User: I have a nanobody modelled against the bacterial leucyl/phenylalanyl-tRNA–protein transferase, and I want to learn what makes such a binder better.
Target sequence: MPAAESATEEGLVAIGGALTVPRLREAYSRGLFPWSARPVTWWSPDPRAVFPLDGLRVSRRLAQKIRQQRYRVSVDEAFPAVIEACASQPRQGETTWITQPFQKAYAELHQAGAAHSLEIWGEDGSLVGGVYGVATGACFSGESMFHRRPDASKLALYHLVERLREKGFQLFDAQVLNPFTEQMGAVEISRSQFLALLRRAIAVDAGF
Starting nanobody: EVQLVESGGGLVQAGGSLRLSCVASGIITKDSVLAWYRQPPGNERDWVATIFRDILEYADSVKGRFTVSRDNAKNTLYLQMNSLEPEDTATYYCWDLLKEIWGQGTLVTVSS

The two are predicted to dock like this:
Amino acid sequence: MPAAESATEEGLVAIGGALTVPRLREAYSRGLFPWSARPVTWWSPDPRAVFPLDGLRVSRRLAQKIRQQRYRVSVDEAFPAVIEACASQPRQGETTWITQPFQKAYAELHQAGAAHSLEIWGEDGSLVGGVYGVATGACFSGESMFHRRPDASKLALYHLVERLREKGFQLFDAQVLNPFTEQMGAVEISRSQFLALLRRAIAVDAGF
Amino acid sequence: EVQLVESGGGLVQAGGSLRLSCVASGIITKDSVLAWYRQPPGNERDWVATIFRDILEYADSVKGRFTVSRDNAKNTLYLQMNSLEPEDTATYYCWDLLKEIWGQGTLVTVSS
Repeated sequence: MPAAESATEEGLVAIGGALTVPRLREAYSRGLFPWSARPVTWWSPDPRAVFPLDGLRVSRRLAQKIRQQRYRVSVDEAFPAVIEACASQPRQGETTWITQPFQKAYAELHQAGAAHSLEIWGEDGSLVGGVYGVATGACFSGESMFHRRPDASKLALYHLVERLREKGFQLFDAQVLNPFTEQMGAVEISRSQFLALLRRAIAVDAGF
Repeated sequence: EVQLVESGGGLVQAGGSLRLSCVASGIITKDSVLAWYRQPPGNERDWVATIFRDILEYADSVKGRFTVSRDNAKNTLYLQMNSLEPEDTATYYCWDLLKEIWGQGTLVTVSS
């Protein structure tokens, strides 16, 4: 794979190749992530968005929902359902890049122990929100999230950050800043700063 | 406002060749990501080929028969199609991935 520093102004590093477990592991360890499947495109944006693990913004409304605990949190209980829910969301471009080949590749990555999901279940047992991503050493790269109930993706993000802190993660990669991630406290850093942080994080094995 | 205009489609016999062109109204550089897609009658658009820098990628169904290329001085993307088969019958579109724009399409019909 080409170096992340060779990216275009838009952050594109390469096209092509297969979405295999070894290639995905190599890509995330080098600060690359895929976006599409035909052909595969590989990205390392500058600037890069990250969540400060101690800086997640929790509104008063969200804090109230956390105290009420009218939901259940689980990890890795329903990875295929989480990624499928992310793919079927009527959102800007997100559903066009999480294709069936993508879902298959990430299911294999999950079975290999590198991709993980966090689930939010309603009191009726329904899946109402979730997030999935890739753990590379002590870096977690958040891929996508969904909600079927107001604030359920915010709940998923909150509990994800709490778990990352508990497990000793050092870097929470948000990839690209958007209004939602910015509202929750994501910030932009340079690609070079991100890659330096990544190199340190991948040297530490934090169990998700 | 950037536009992509395809041309060069037409009727060709099986085993024949055809060269498609896609002219961009904006500037094409080596960092542009340009692709060909095709839509067979009654079907969804399907990826054919992409060019980015020195990287050329092809769908398995066209490898060895089709060649994508570009001329940045002319702001033009090309698709050379050889050994055409009836299954290659489709409307062919060019796509600029980074600008997220489609051309209007050019029809290719391959008869037996």
What is this target, and where does the nanobody sit on it?

Model: It is the enzyme that transfers leucine or phenylalanine from a tRNA to the N-terminus of certain proteins, marking them for degradation. The modelled site is near the enzyme's own N-terminus. Its centre is a mostly nonpolar strand including target L12, A14 and I15, with T8, E10 and G16 in nearby loops and S6 in a helix. Target R38, P39 and W43 complete the patch.

On the binder, numbered sequentially along the chain, D31 and V33 are in CDR1, T50 to E57 in CDR2, and L97 and L98 in CDR3. F52 lies against T8, L12, A14 and I15. Framework residue D46 forms a salt bridge with target R38, beside W47, which rests on R38 and P39. Everything here, structures and binding outcomes alike, is computed; none of it has been measured at the bench.

User: Start with R53S in CDR2. Does the R53S variant lose affinity for the target?

Model: Yes, predicted affinity is lost, and by a large margin, so the template stays as it was. In the template, the R53 side chain hydrogen-bonds to the backbone of target S6. The model finds no placement it can trust for the variant, so the new contacts are unknown. A likely reason is that serine is too short to replace arginine's long, charged reach.

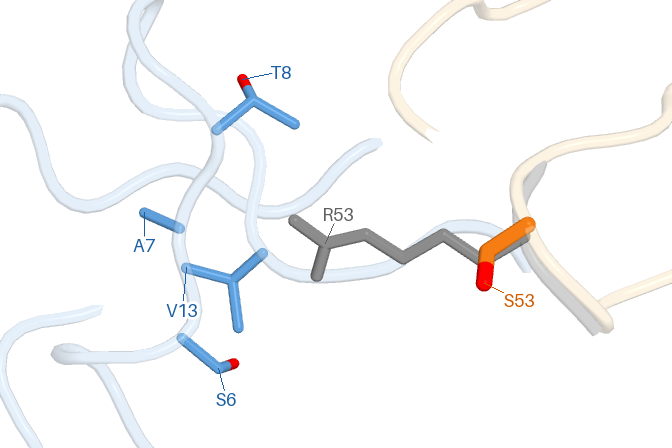
R53S laid onto the earlier design's pose, with the old side chain in gray, the new one in orange, and target S6, A7, T8 and V13 in blue. In every panel, a dashed line is a polar contact in that particular model; some don't hold up in repeat predictions, and the text doesn't count them.

User: Next is D31N+E57L, one substitution in CDR1 and one in CDR2. Sort it into one of three bins: stronger binder, weaker binder, or no change.

Model: Weaker binder, by a wide predicted margin; neither substitution is kept. D31 touches target T8, and E57 lies against I15 and G16. With no reliable pose for the variant, the contacts can't show what went wrong. Both substitutions remove a negative charge, which may matter, but the trial can't say which one does the harm.

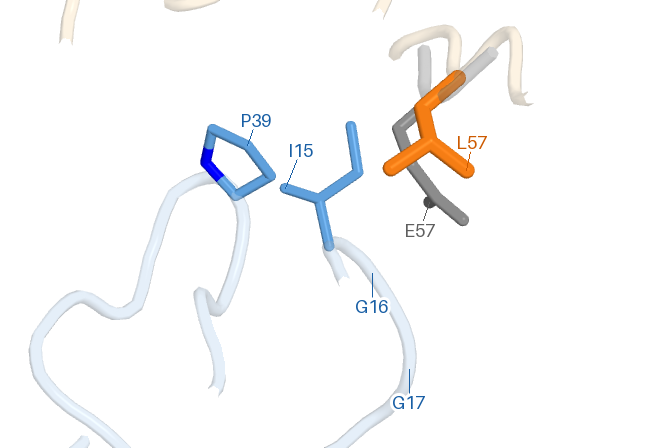
E57L, shown with target I15, G16, G17 and P39.

User: What about D31Y+V33P, both in CDR1: would the pair tighten or loosen the grip on the target?

Model: Loosen it, and severely, according to the prediction. The template is unchanged. D31 sits on target T8 and V33 on L12, and the variant's own pose is too uncertain to read. Proline restricts the backbone, so it may disturb the loop, but the bulky tyrosine arrives at the same time and the two effects can't be separated.

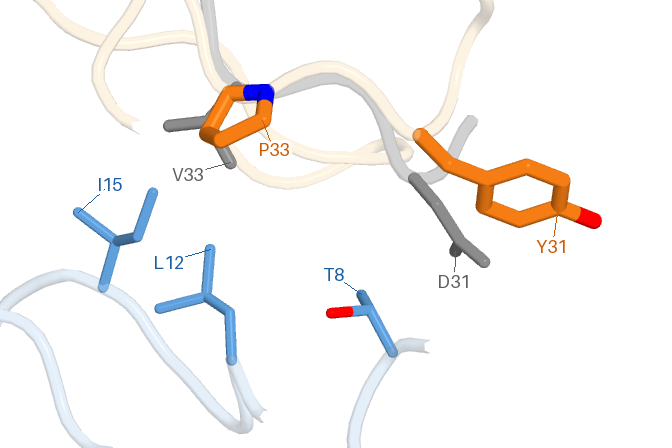
V33P and D31Y, shown with target T8, L12 and I15.

User: Then a single substitution in CDR2, I55V. Would it make the binder better?

Model: Probably, yes: it is predicted to be plainly better, and V55 enters the template. I55 touches target A14 and I15, while the slightly smaller V55 keeps only I15. The gain therefore comes despite a lost contact, and the contacts don't explain it.

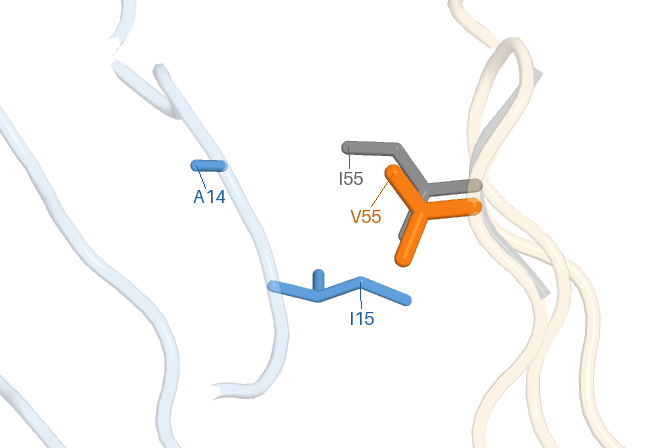
I55V, shown with target A14 and I15.

User: From that template, take V55T+E100K, in CDR2 and CDR3. Does the variant lose affinity for the target?

Model: No, it is predicted to gain affinity, again plainly, and both substitutions are carried forward. T55 still touches target I15, just as V55 did. Position 100 has no steady contact with the target before or after, even though its charge flips from negative to positive. The listed contacts don't account for the gain, and it can't be assigned to either substitution.

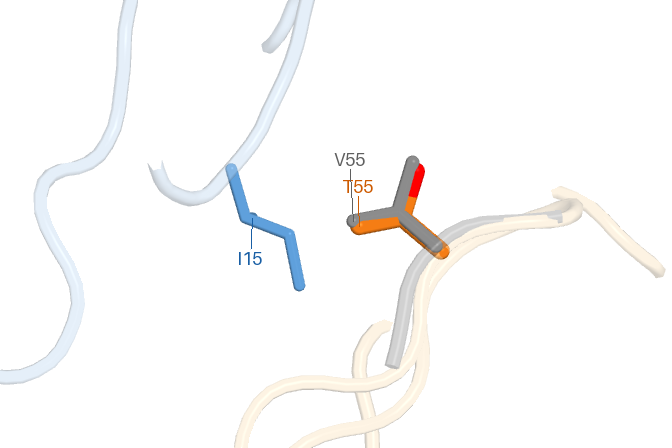
V55T, shown with target I15.

User: Now S32T+T55I, which puts isoleucine back at position 55 and changes a CDR1 neighbour. Stronger binder, weaker binder, or no change?

Model: Weaker binder, with a large predicted drop, so S32 and T55 stay. I55 touches target I15 as T55 does, and position 32 has no steady contact either way. The visible loss is elsewhere: F52, which in the current template also reaches target V13, no longer does. That seems a small change for so large a drop, so much of the result remains unexplained.

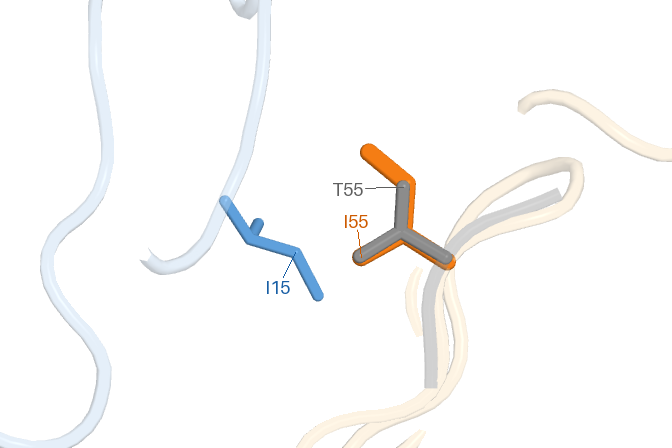
T55I, shown with target I15.

User: How about F52W+L98N, in CDR2 and CDR3? Would it tighten or loosen the grip?

Model: Loosen it, by a lot in the model; the template keeps F52 and L98. W52 still covers the same five target residues as F52: T8, L12, V13, A14 and I15. L98, however, rests on E10 and W43, and N98 only grazes E10. Contacts from D31 to T8, V33 to L12 and T50 to P39 disappear too. Polar asparagine probably suits the ring of W43 less well than leucine, though tryptophan's extra bulk could also be shifting the binder.

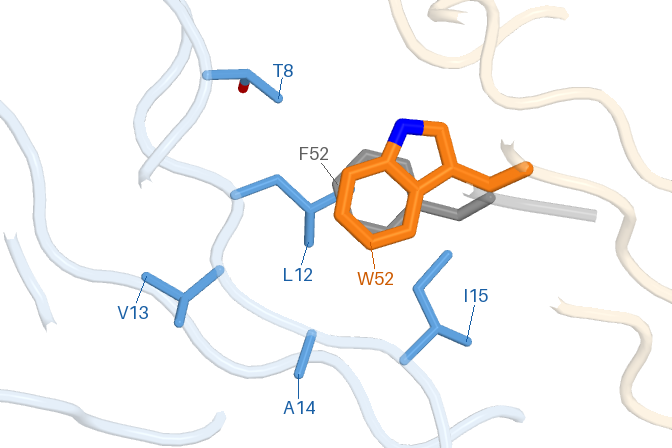
F52W, shown with target T8, L12, V13, A14 and I15.

User: Try T50R+F52G, both in CDR2. Would this make the binder better?

Model: Probably not; it looks far worse in the prediction, and the template stands. T50 touches target I15 and P39, and F52 covers the nonpolar strand. The variant has no dependable pose to compare. Glycine has no side chain to replace the phenylalanine ring, which is a plausible cause, but the large, charged R50 may contribute as well.

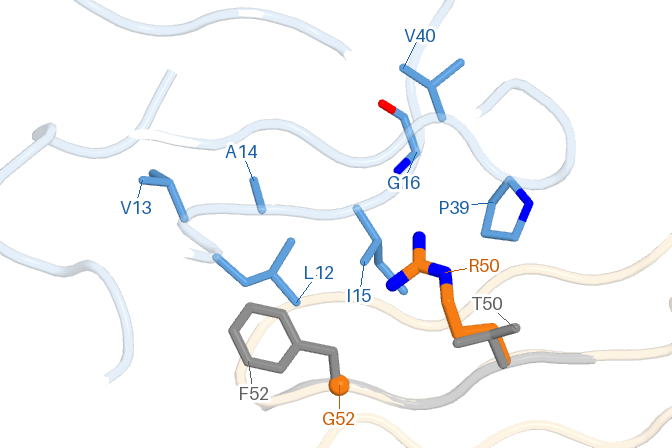
F52G and T50R laid onto the earlier design's pose, shown with target L12, V13, A14, I15, G16, P39 and V40.

User: Consider V33A+R53T, in CDR1 and CDR2. Does this variant lose affinity for the target?

Model: No, affinity is predicted to be about the same, and since it is no better, the template keeps V33 and R53. A33 merely brushes target L12, where V33 had a full contact, and T53 loses the hydrogen bond to the S6 backbone. In partial exchange, L98 gains contacts with T8 and L12. Perhaps the smaller alanine leaves room for that leucine, offsetting what is lost.

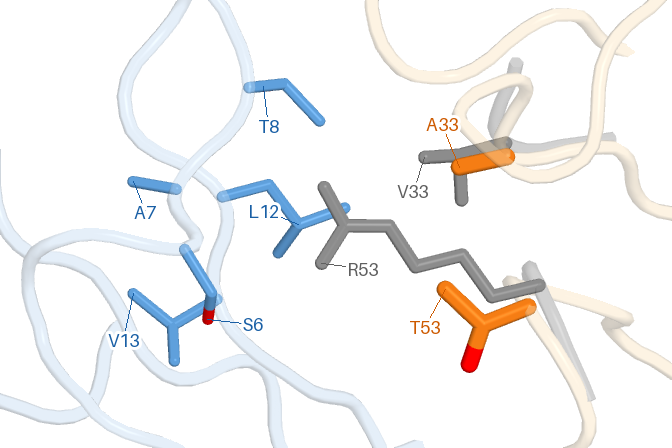
R53T and V33A, shown with target S6, A7, T8, L12 and V13.

User: Then T50Y+T55W, two aromatic side chains in CDR2. Which bin: stronger, weaker, or no change?

Model: Weaker binder, with a large predicted loss; both threonines remain. T50 touches target I15 and P39, and T55 touches I15. The variant's placement can't be trusted, so its contacts are unknown. Two much larger side chains added at once may be too bulky for this surface, but the trial doesn't show whether either would be tolerated alone.

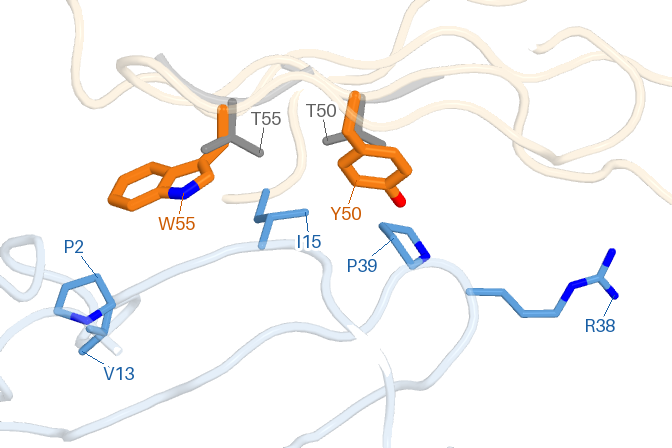
T50Y and T55W, shown with target P2, V13, I15, R38 and P39.

User: Would F52L+L98D, in CDR2 and CDR3, tighten or loosen the grip?

Model: Loosen it, strongly, by the model's reckoning. Neither substitution is kept. F52 spans T8 and the strand from L12 to I15, while L98 touches E10 and W43. There is no firm pose for the variant. D98 would bring a negative charge towards target E10, also negative, so repulsion is a reasonable suspicion, but the loss of the phenylalanine ring can't be ruled out.

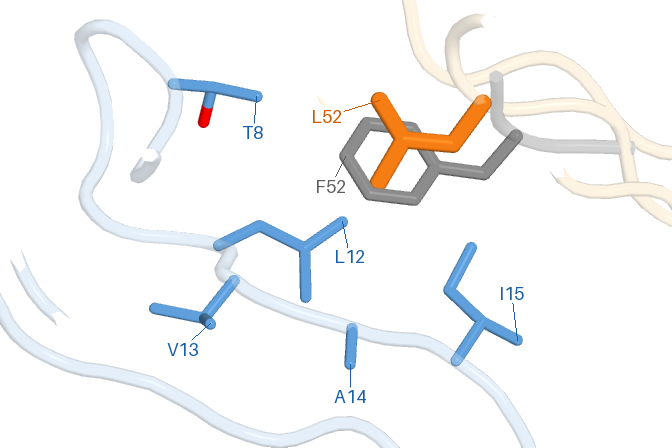
F52L, shown with target T8, L12, V13, A14 and I15.

User: And F52Y+E57L, both in CDR2: would it make the binder better?

Model: Probably not; it is predicted to be much worse, so F52 and E57 stay. E57 now touches target P39 as well as I15 and G16, and F52 keeps its broad contact with the strand. The variant gives no pose worth interpreting. Tyrosine adds a polar hydroxyl where the surroundings are mostly nonpolar, which may hurt, but E57L also changes the charge, so the cause is open.

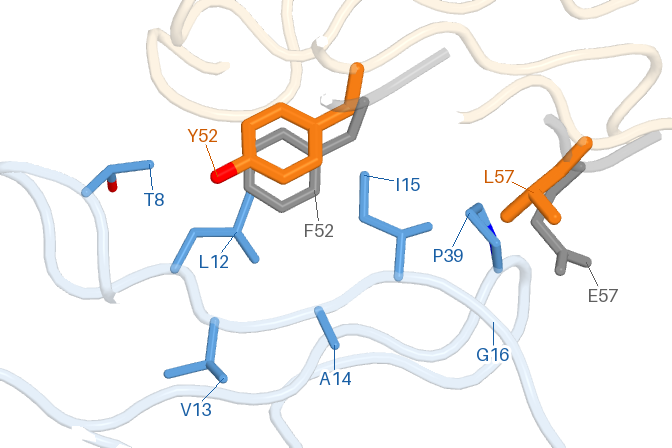
F52Y and E57L, shown with target T8, L12, V13, A14, I15, G16 and P39.

User: What of F52L+R53S, neighbours in CDR2? Does the variant lose affinity for the target?

Model: Yes, a great deal of affinity is lost in the prediction, and the template is unchanged. F52 supplies the broad nonpolar contact and R53 the hydrogen bond to the S6 backbone; the variant has no reliable pose. R53S alone was already far worse in the starting design, so it may be enough to explain this result. What F52L adds is unknown.

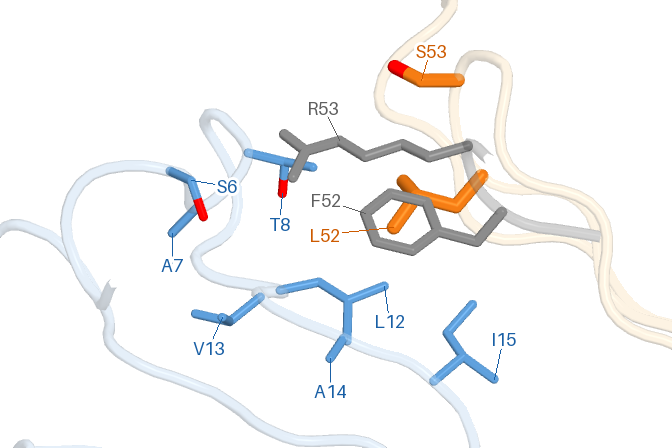
F52L and R53S, shown with target S6, A7, T8, L12, V13, A14 and I15.

User: Now V33A+T55F, in CDR1 and CDR2. Sort it: stronger binder, weaker binder, or no change?

Model: Stronger binder, by a plain predicted margin, and both substitutions join the template. T55 touched only target I15; F55 reaches I15, A14 and P2, a loop residue near the start of the chain. A33 again just grazes L12, and L98 again gains T8 and L12. The larger, nonpolar phenylalanine probably suits these nonpolar neighbours, though V33A may share the credit.

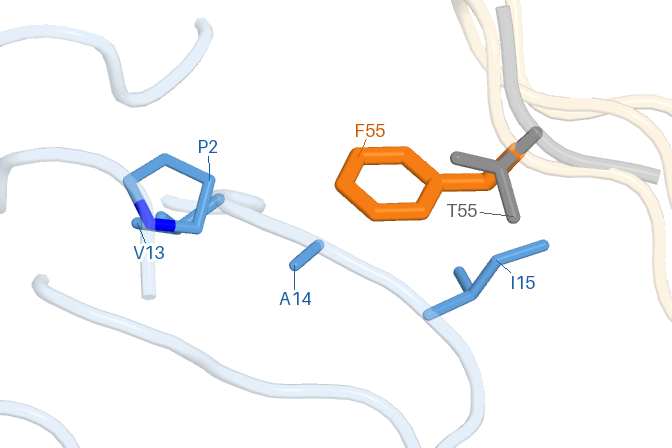
T55F, shown with target P2, V13, A14 and I15.

User: Take A59V+L98V, in CDR2 and CDR3. Would it tighten or loosen the grip?

Model: Loosen it: the prediction is worse, though not drastically so, and A59 and L98 stay. L98 touches T8, E10, L12 and W43 in the current template, but V98 keeps only E10. Valine is shorter, which probably explains the lost reach. A59 had only a marginal contact with R38, and V59 has no steady one, so its part is unclear.

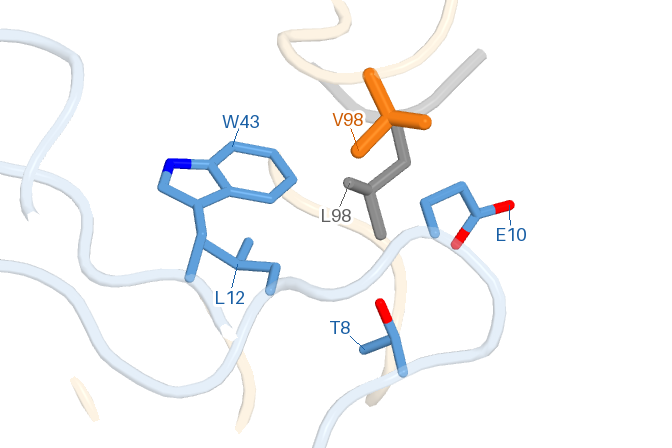
L98V, shown with target T8, E10, L12 and W43.

User: Which design comes out on top, and how does it differ from the start?

Model: The best is the template carrying V33A+T55F. Relative to the start it has V33A, I55F and E100K, and it is predicted to be a far better binder, with a confidently modelled interface.
Best design: EVQLVESGGGLVQAGGSLRLSCVASGIITKDSALAWYRQPPGNERDWVATIFRDFLEYADSVKGRFTVSRDNAKNTLYLQMNSLEPEDTATYYCWDLLKKIWGQGTLVTVSS

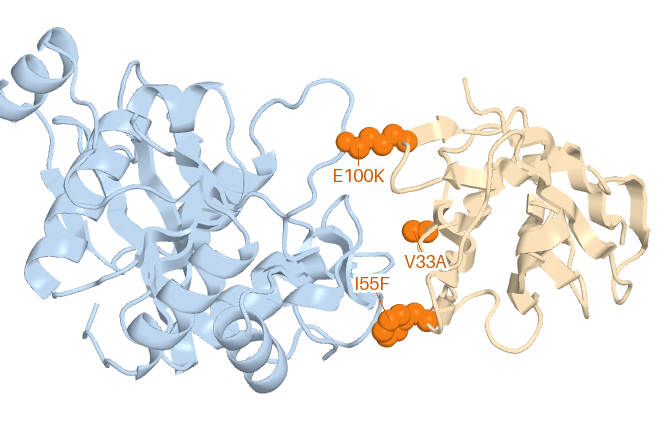
The whole complex, with the target in pale blue, the binder in pale orange, and the side chains that differ from the start as orange spheres.

User: So what does this target want from a binder?

Model: The predictions favor a broad nonpolar contact from CDR2 and CDR3, held at its edges by polar ones. At binder position 52, keep phenylalanine against target T8 and the L12 to I15 strand: tryptophan, tyrosine, leucine and glycine all appear in far worse variants, though always with a second substitution. At 55, phenylalanine does best, reaching P2, A14 and I15. Valine beats isoleucine there, while tryptophan has failed only alongside T50Y.

At 98, leucine's length and nonpolar character suit T8, E10, L12 and W43. Asparagine, aspartate and valine all come with losses, again in pairs. A small alanine at 33 seems to help L98 make those contacts, whereas proline there is best avoided.

Arginine at 53 is the safer choice for its hydrogen bond to S6. Serine alone is far worse, yet threonine alongside V33A holds level, so the bond may not be indispensable. It also seems wise to keep D31, T50 and E57, since every variant that changes them is far worse, though none tests them alone. D46 with R38, W47 on R38 and P39, and L97 on W43 are untested but present throughout, so they are sensible to preserve. K100 came in with a gain but touches nothing steadily, so its value remains uncertain.